Scientist: Which surface of the target, a bacterial LAGLIDADG homing endonuclease domain protein, does this 64-residue minibinder cover?

Target: MGSRLKVYLAYIAGFLDGDGSLMFQLKKRKDGNKSRHRFMLTICFYQDSRHEKPLFWIRDVFGIGYISRRNDGISELRINGHEQVEKILVQLLPFIKFKEIQAKLLIESARILKKRSRSEKELRMLAKNILKVQNENYKTRKKRTEGEILKTLGLTP

Starting binder: MTERKARRWAAYQARAVELARQADRLDRLIERSRSERDKARYSRQADRVEAQQDRLNARGWRQR

In silico complex, binder last:
């Protein structure tokens, strides 16, 4: 029972390393004239739509996520939720070889984000973690600066 | 997998995709809107969609 799960997790970690991504996003929101924000953590797995069956299996192993087809013939399994992303990445971390830095950053960030409130120090740490994940992924289409992220959070540099 | 469990997964999948589509649309509307009033309105709608996503994620996470 436990060793079968370890096999599944090792396989999925290899899949994440090869054909997945770990994302940390900050979305702008408004409340009247006041700015507010929403953080989003995402685990994503990609596969040619003709071979998408393994994505459904990964979803079933974790019990969360949804699969959608892109117009370019790629299917995506996306997993969101601070607690869920943390728990999944903690399980995968012992087996991850290429995305270890991003996984650790998302785990750290999820633990902060699960709290009811956050200090300024914690918000600044989250801002730095967004940039670090962006840098590790370096295929980001839009580059943000720390100043832009801090402004969205209502903080000064 | 039982037929009942398969139907629940299909419903979960369809709901999750629809909520994601709505959230993406609202994100674009918030970003592109020139009106602070409209940004706030779309943000409140996004809050409701996101609350539904959170509930769906919590339900899917439960092991049965």
């Amino acid at each position: 029972m436990g060793s079968r799960l370890k096999v599944y997790l090792a396989y999925i970690a290899g899949f994440l390393d090869g054909d997945g991504s770990l994302m940390f996003q900050l979305k702008k929101r408004k409340d009247g004239n006041k700015s507010r924000h929403r953080f989003m953590l995402t685990i994503c797995f990609y596969q040619d739509s003709r071979h998408e069956k393994p994505l459904f299996w990964i979803r079933d192993v974790f019990g969360i996520g949804y699969i959608s087809r892109r117009n370019d013939g790629i299917s995506e399994l996306r997993i969101n939720g601070h607690e869920q992303v943390e728990k999944i990445l903690v399980q995968l971390l012992p087996f991850i070889k290429f995305k270890e830095i991003q996984a650790k950053l998302l785990i750290e960030s999820a633990r902060i984000l699960k709290k009811r409130s956050r200090s300024e120090k914690e918000l600044r740490m989250l801002a730095k973690n967004i940039l670090k994940v962006q840098n590790e992924n370096y295929k980001t289409r839009k580059k943000r600066t720390e100043g832009e992220i801090l402004k969205t959070l209502g903080l000064t540099p | 997998m039982t037929e009942r469990k398969a139907r629940r997964w299909a419903a979960y999948q369809a709901r999750a995709v629809e909520l994601a589509r709505q959230a993406d649309r609202l994100d674009r509307l918030i970003e592109r809107s020139r009106s602070e009033r409209d940004k706030a309105r779309y943000s409140r709608q996004a809050d409701r969609v996101e609350a539904q996503q959170d509930r769906l994620n919590a339900r899917g996470w439960r092991q049965r």

Colleague: Its two helices lie across strands rich in lysine and arginine, including target K27, R29, K30, R36 and R38, and a neighbouring patch around target Y66. All binding outcomes here are predictions, drawn from complexes that are themselves modelled rather than measured. Each step makes a substitution in the template, the best design so far.

Scientist: What does E31Q do in the first helix?

Colleague: Predicted binding is essentially unchanged. Neither glutamate nor glutamine holds a lasting contact with the target, so the template keeps E31.

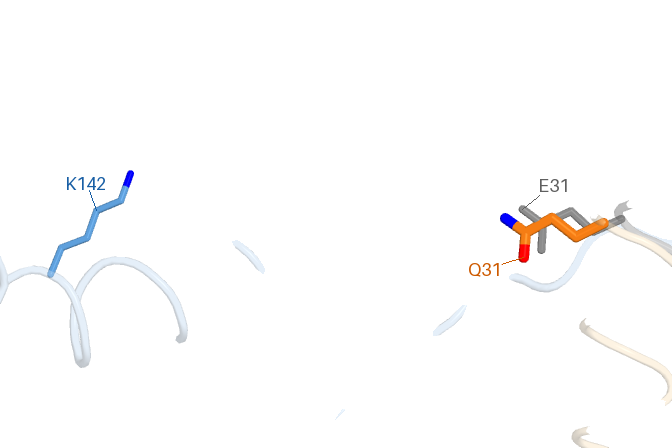
E31Q is shown with target K142, with the old side chain gray, the new one orange and target residues blue. Dashes in these pictures mark polar contacts in a single prediction; the text counts only contacts that most of the models share.

Scientist: And Q13N, in the same helix?

Colleague: Predicted affinity is higher, and this becomes the template. Asparagine keeps the contact with target Y66 and the hydrogen bond to the target's I67 backbone, though it stops packing against I67. Binder V17 gains target S68, while binder N57 loses target I64. The shorter amide may let the helix settle more comfortably against the strand.

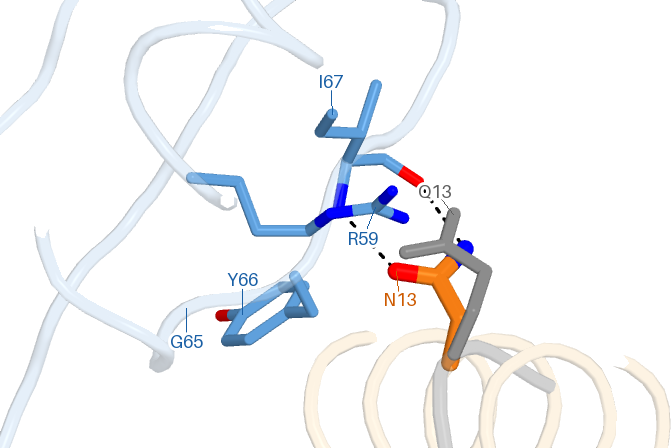
Q13N is shown with target R59, G65, Y66 and I67.

Scientist: What about E50Y, in the second helix?

Colleague: Computed binding holds level, so E50 stays. Tyrosine gives up salt bridges to target R29 and R38, but still rests against R38 and reaches target M40. The added packing may offset the lost charge pairing.

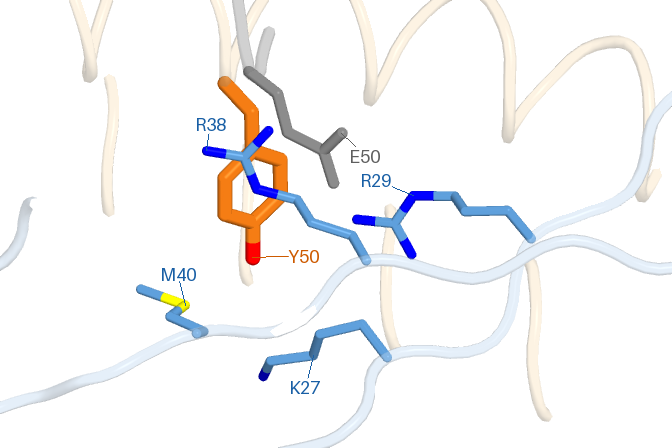
E50Y is shown with target K27, R29, R38 and M40.

Scientist: How does E31N fare?

Colleague: Predicted affinity is about the same, and the template stands. Both side chains only graze target K28, so there seems little to gain or lose.

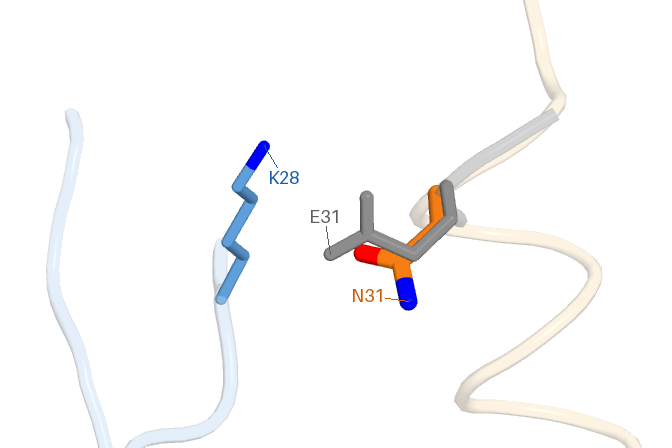
E31N is shown with target K28.

Scientist: What follows from D27E, in the first helix?

Colleague: There is no real shift in predicted binding, and D27 remains. The longer acid still lies against target K27 and pairs with target R29. It loses the salt bridge to K27, which suggests that this pairing is dispensable.

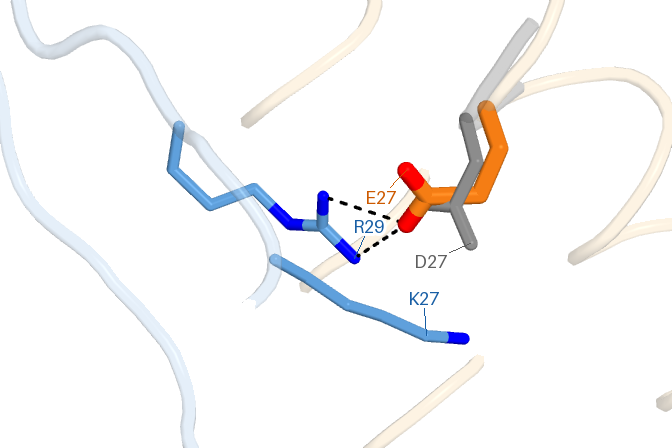
D27E is shown with target K27 and R29.

Scientist: And A46Q, in the second helix?

Colleague: Predicted binding is weaker, so alanine stays. Either residue touches target R29, but with glutamine, binder I30 loses its own contact with that arginine. The larger side chain probably disturbs how R29 fits against the two helices.

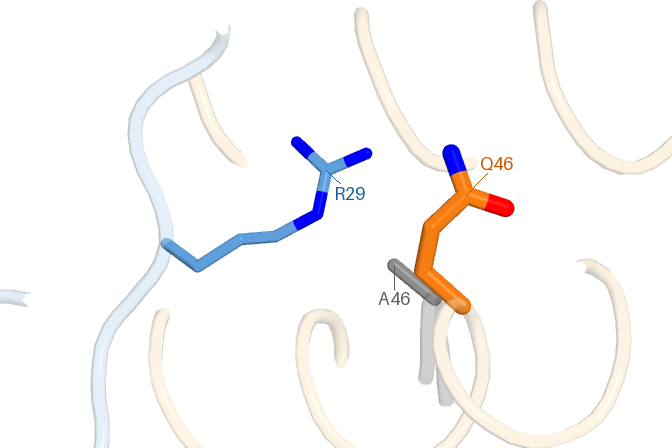
A46Q is shown with target R29.

Scientist: What happens with S43D, a turn away?

Colleague: Computed binding goes down sharply, and S43 is retained. Serine nestles against target R29 and K30 and hydrogen-bonds to the K30 backbone. Aspartate forms salt bridges with target R29 and R36 but lets go of K30. Binder A40 and A46 also lose target K30 and R29, respectively, although binder N57 gains target N80. Complementary charge apparently cannot replace a close fit to the backbone.

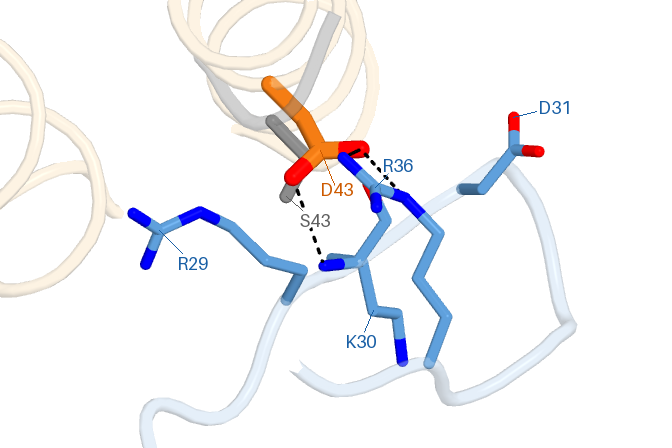
S43D is shown with target R29, K30, D31 and R36.

Scientist: What does A20G do in the first helix?

Colleague: It lowers predicted affinity and is not kept. Alanine's methyl group sits against target Y66, which glycine hardly reaches. Losing that nonpolar contact is a likely cause, and glycine may also loosen the helix.

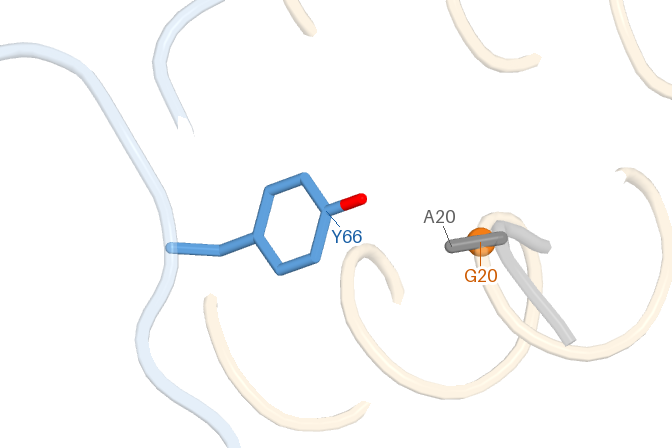
A20G is shown with target Y66.

Scientist: How about D27N?

Colleague: Predicted binding is similar, leaving the template as it is. Asparagine replaces the packing against target K27 and the salt bridges to K27 and R29 with a hydrogen bond to R29. Meanwhile binder E31 meets target K28 in a salt bridge, and binder N13 packs against target I67, which may compensate.

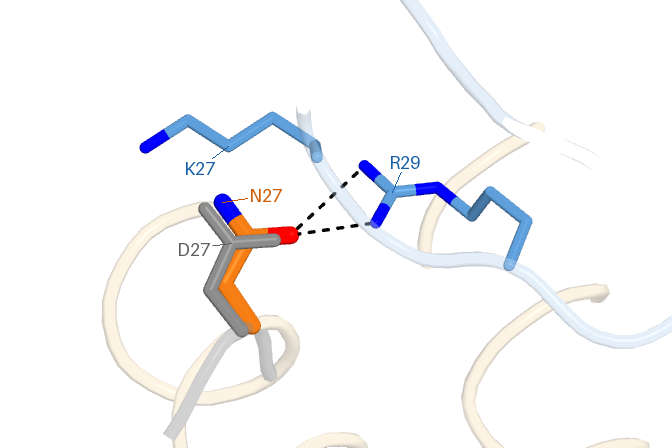
D27N is shown with target K27 and R29.

Scientist: And A40G, in the second helix?

Colleague: Computed binding hardly moves, so A40 stays. Glycine loses most of alanine's contact with target K30. This methyl group seems to matter less than the one facing target Y66.

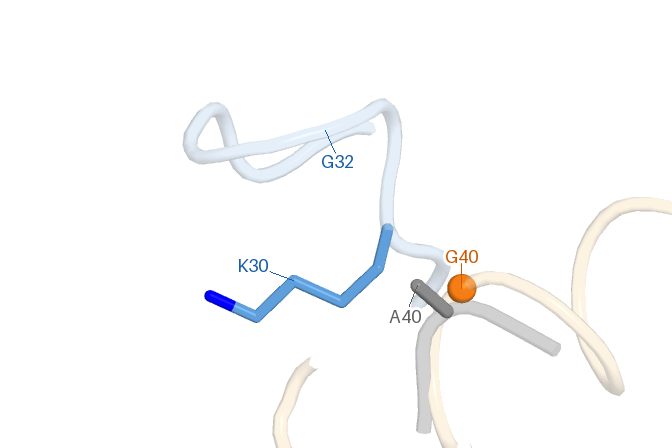
A40G is shown with target K30 and G32.

Scientist: What comes of G60T, near that helix's end?

Colleague: Predicted binding is much stronger, and T60 joins N13 in the template. Glycine only brushes target G63, whereas threonine rests against target I64. Binder Y12 also gains packing and a backbone hydrogen bond with target G65, and binder W61 meets target E83. A side chain here plausibly fills a gap and helps seat both helices on the target's loop.

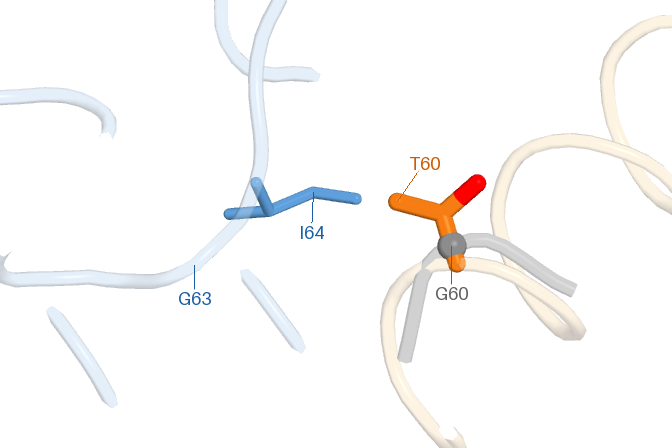
G60T is shown with target G63 and I64.

Scientist: What about K39V, early in the second helix?

Colleague: This step leaves predicted affinity about where it is, and K39 stays. Valine touches target K30 as lysine does. Added contacts from binder I30 to target K28 and binder E36 to target K30 bring no evident benefit.

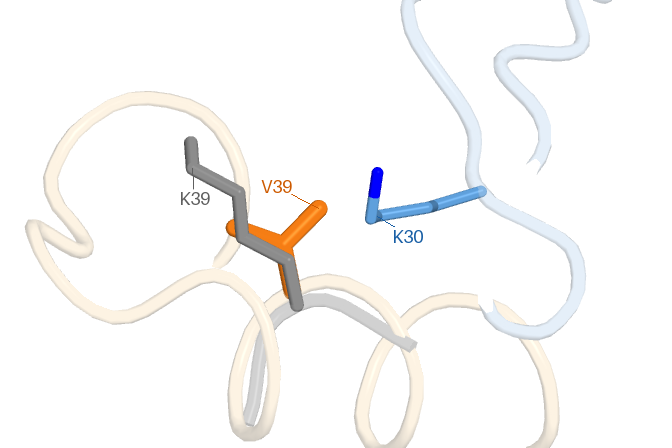
K39V is shown with target K30.

Scientist: And R64L, at the binder's tail?

Colleague: Predicted binding is reduced, so arginine remains. Both residues lie against target G63. Binder Y12 gains target I64 and Y66, but binder N57 loses its hydrogen bonds to target Q84 and the N80 backbone. That loss may be the cost, though the contacts do not explain how leucine causes it.

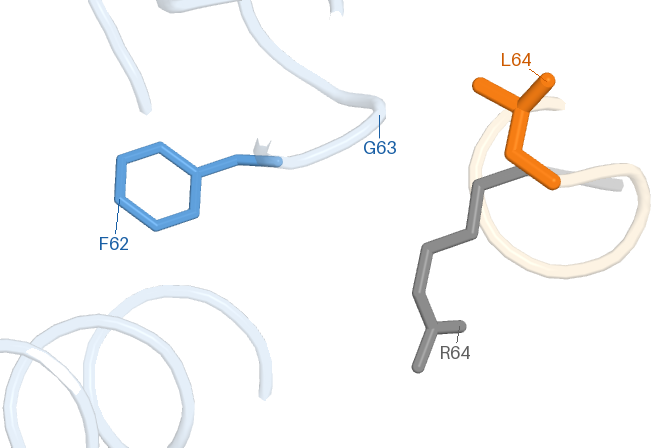
R64L is shown with target F62 and G63.

Scientist: What does N13E do?

Colleague: Computed binding goes down, and N13 is kept. In this template, asparagine hydrogen-bonds to target R59 and the I67 backbone. Glutamate still touches target Y66 and forms a salt bridge with R59, but the backbone bond disappears, as do binder N57's bonds to target N80 and Q84. Unlike asparagine and glutamine, a charged glutamate side chain cannot donate a hydrogen bond, which may be what this site needs.

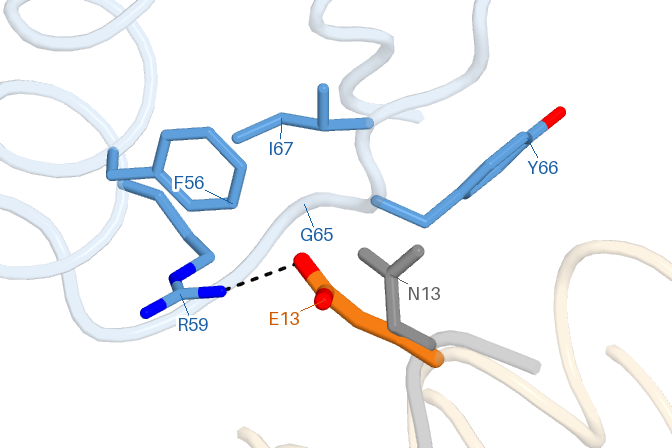
N13E is shown with target F56, R59, G65, Y66 and I67.

Scientist: How does R62D fare, late in the second helix?

Colleague: Predicted binding is effectively unchanged, and R62 stays. Neither residue engages the target consistently, which probably explains why reversing the charge is tolerated.

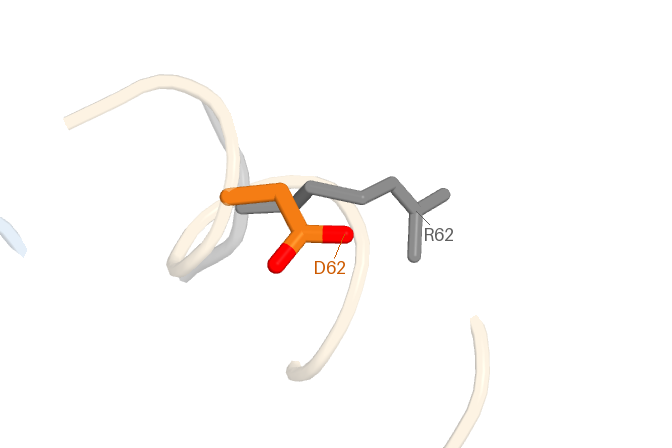
R62D is shown with no target residue near enough to draw.

Scientist: And the substitution K39M?

Colleague: Predicted affinity is comparable, so the template holds. Methionine keeps the contact with target K30 and brings the same extra contacts from binder I30 and E36 as valine. A stretch of nonpolar side chain, which lysine also offers, seems sufficient.

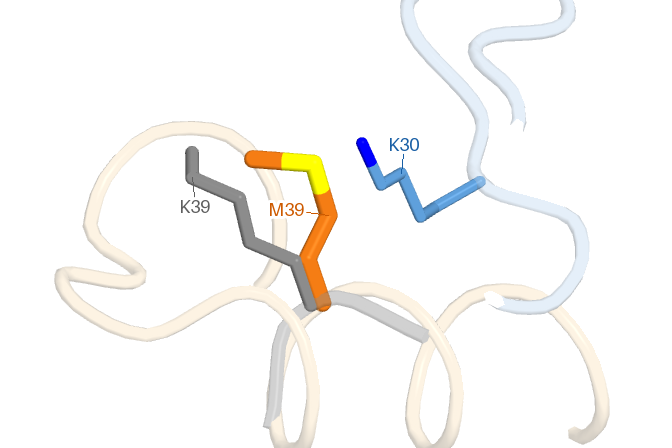
K39M is shown with target K30.

Scientist: What happens with E50H?

Colleague: Computed binding stays level, and E50 is retained. Histidine loses the salt bridges to target R29 and R38, but hydrogen-bonds to R29 and still leans on R38. Glutamate, tyrosine and histidine all share that R38 packing, so it may matter more than charge.

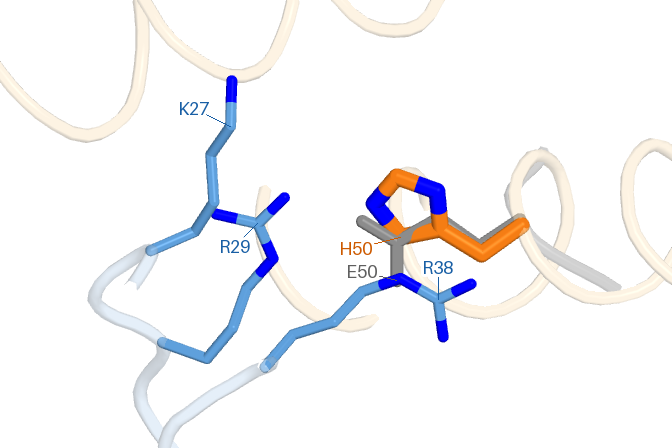
E50H is shown with target K27, R29 and R38.

Scientist: Which design comes out best overall?

Colleague: The one carrying Q13N and G60T, whose predicted binding is far stronger than the starting binder's and whose interface is modelled with confidence.

Final binder: MTERKARRWAAYNARAVELARQADRLDRLIERSRSERDKARYSRQADRVEAQQDRLNARTWRQR

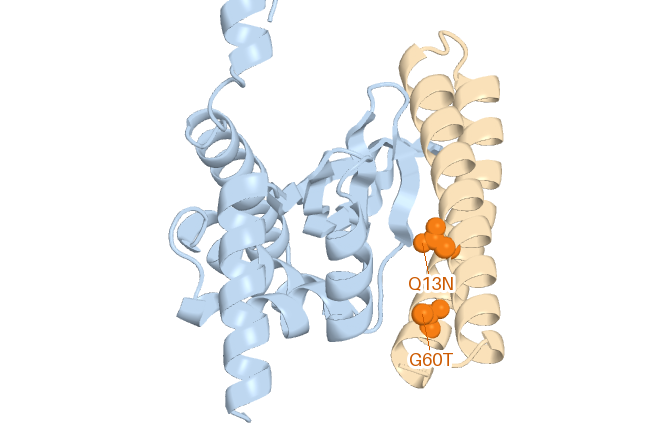
The final complex shows the target in pale blue and the binder in pale orange, with the Q13N and G60T side chains as orange spheres.

Scientist: So what does this target want from a binder?

Colleague: The predictions favor compact side chains fitted closely to its strands and loops. On the binder, that means a short amide at 13 to bond with the target's I67 backbone, serine at 43 for the K30 backbone, and threonine rather than glycine at 60 against target I64. Alanine suits binder position 20 against target Y66 and position 46 against target R29. Binder N57's hydrogen bonds and W61's packing against the target helix bearing E83 and I88 also look worth preserving, though neither residue is varied directly.

Although the surface is basic, individual salt bridges appear less decisive: binder positions 27 and 50 tolerate neutral replacements, and 31, 39, 40 and 62 accept the substitutions tried. The predictions argue against trading a backbone hydrogen bond for a salt bridge at 13 or 43, removing the methyl group at 20, enlarging 46 to glutamine, or replacing the binder's terminal arginine with leucine.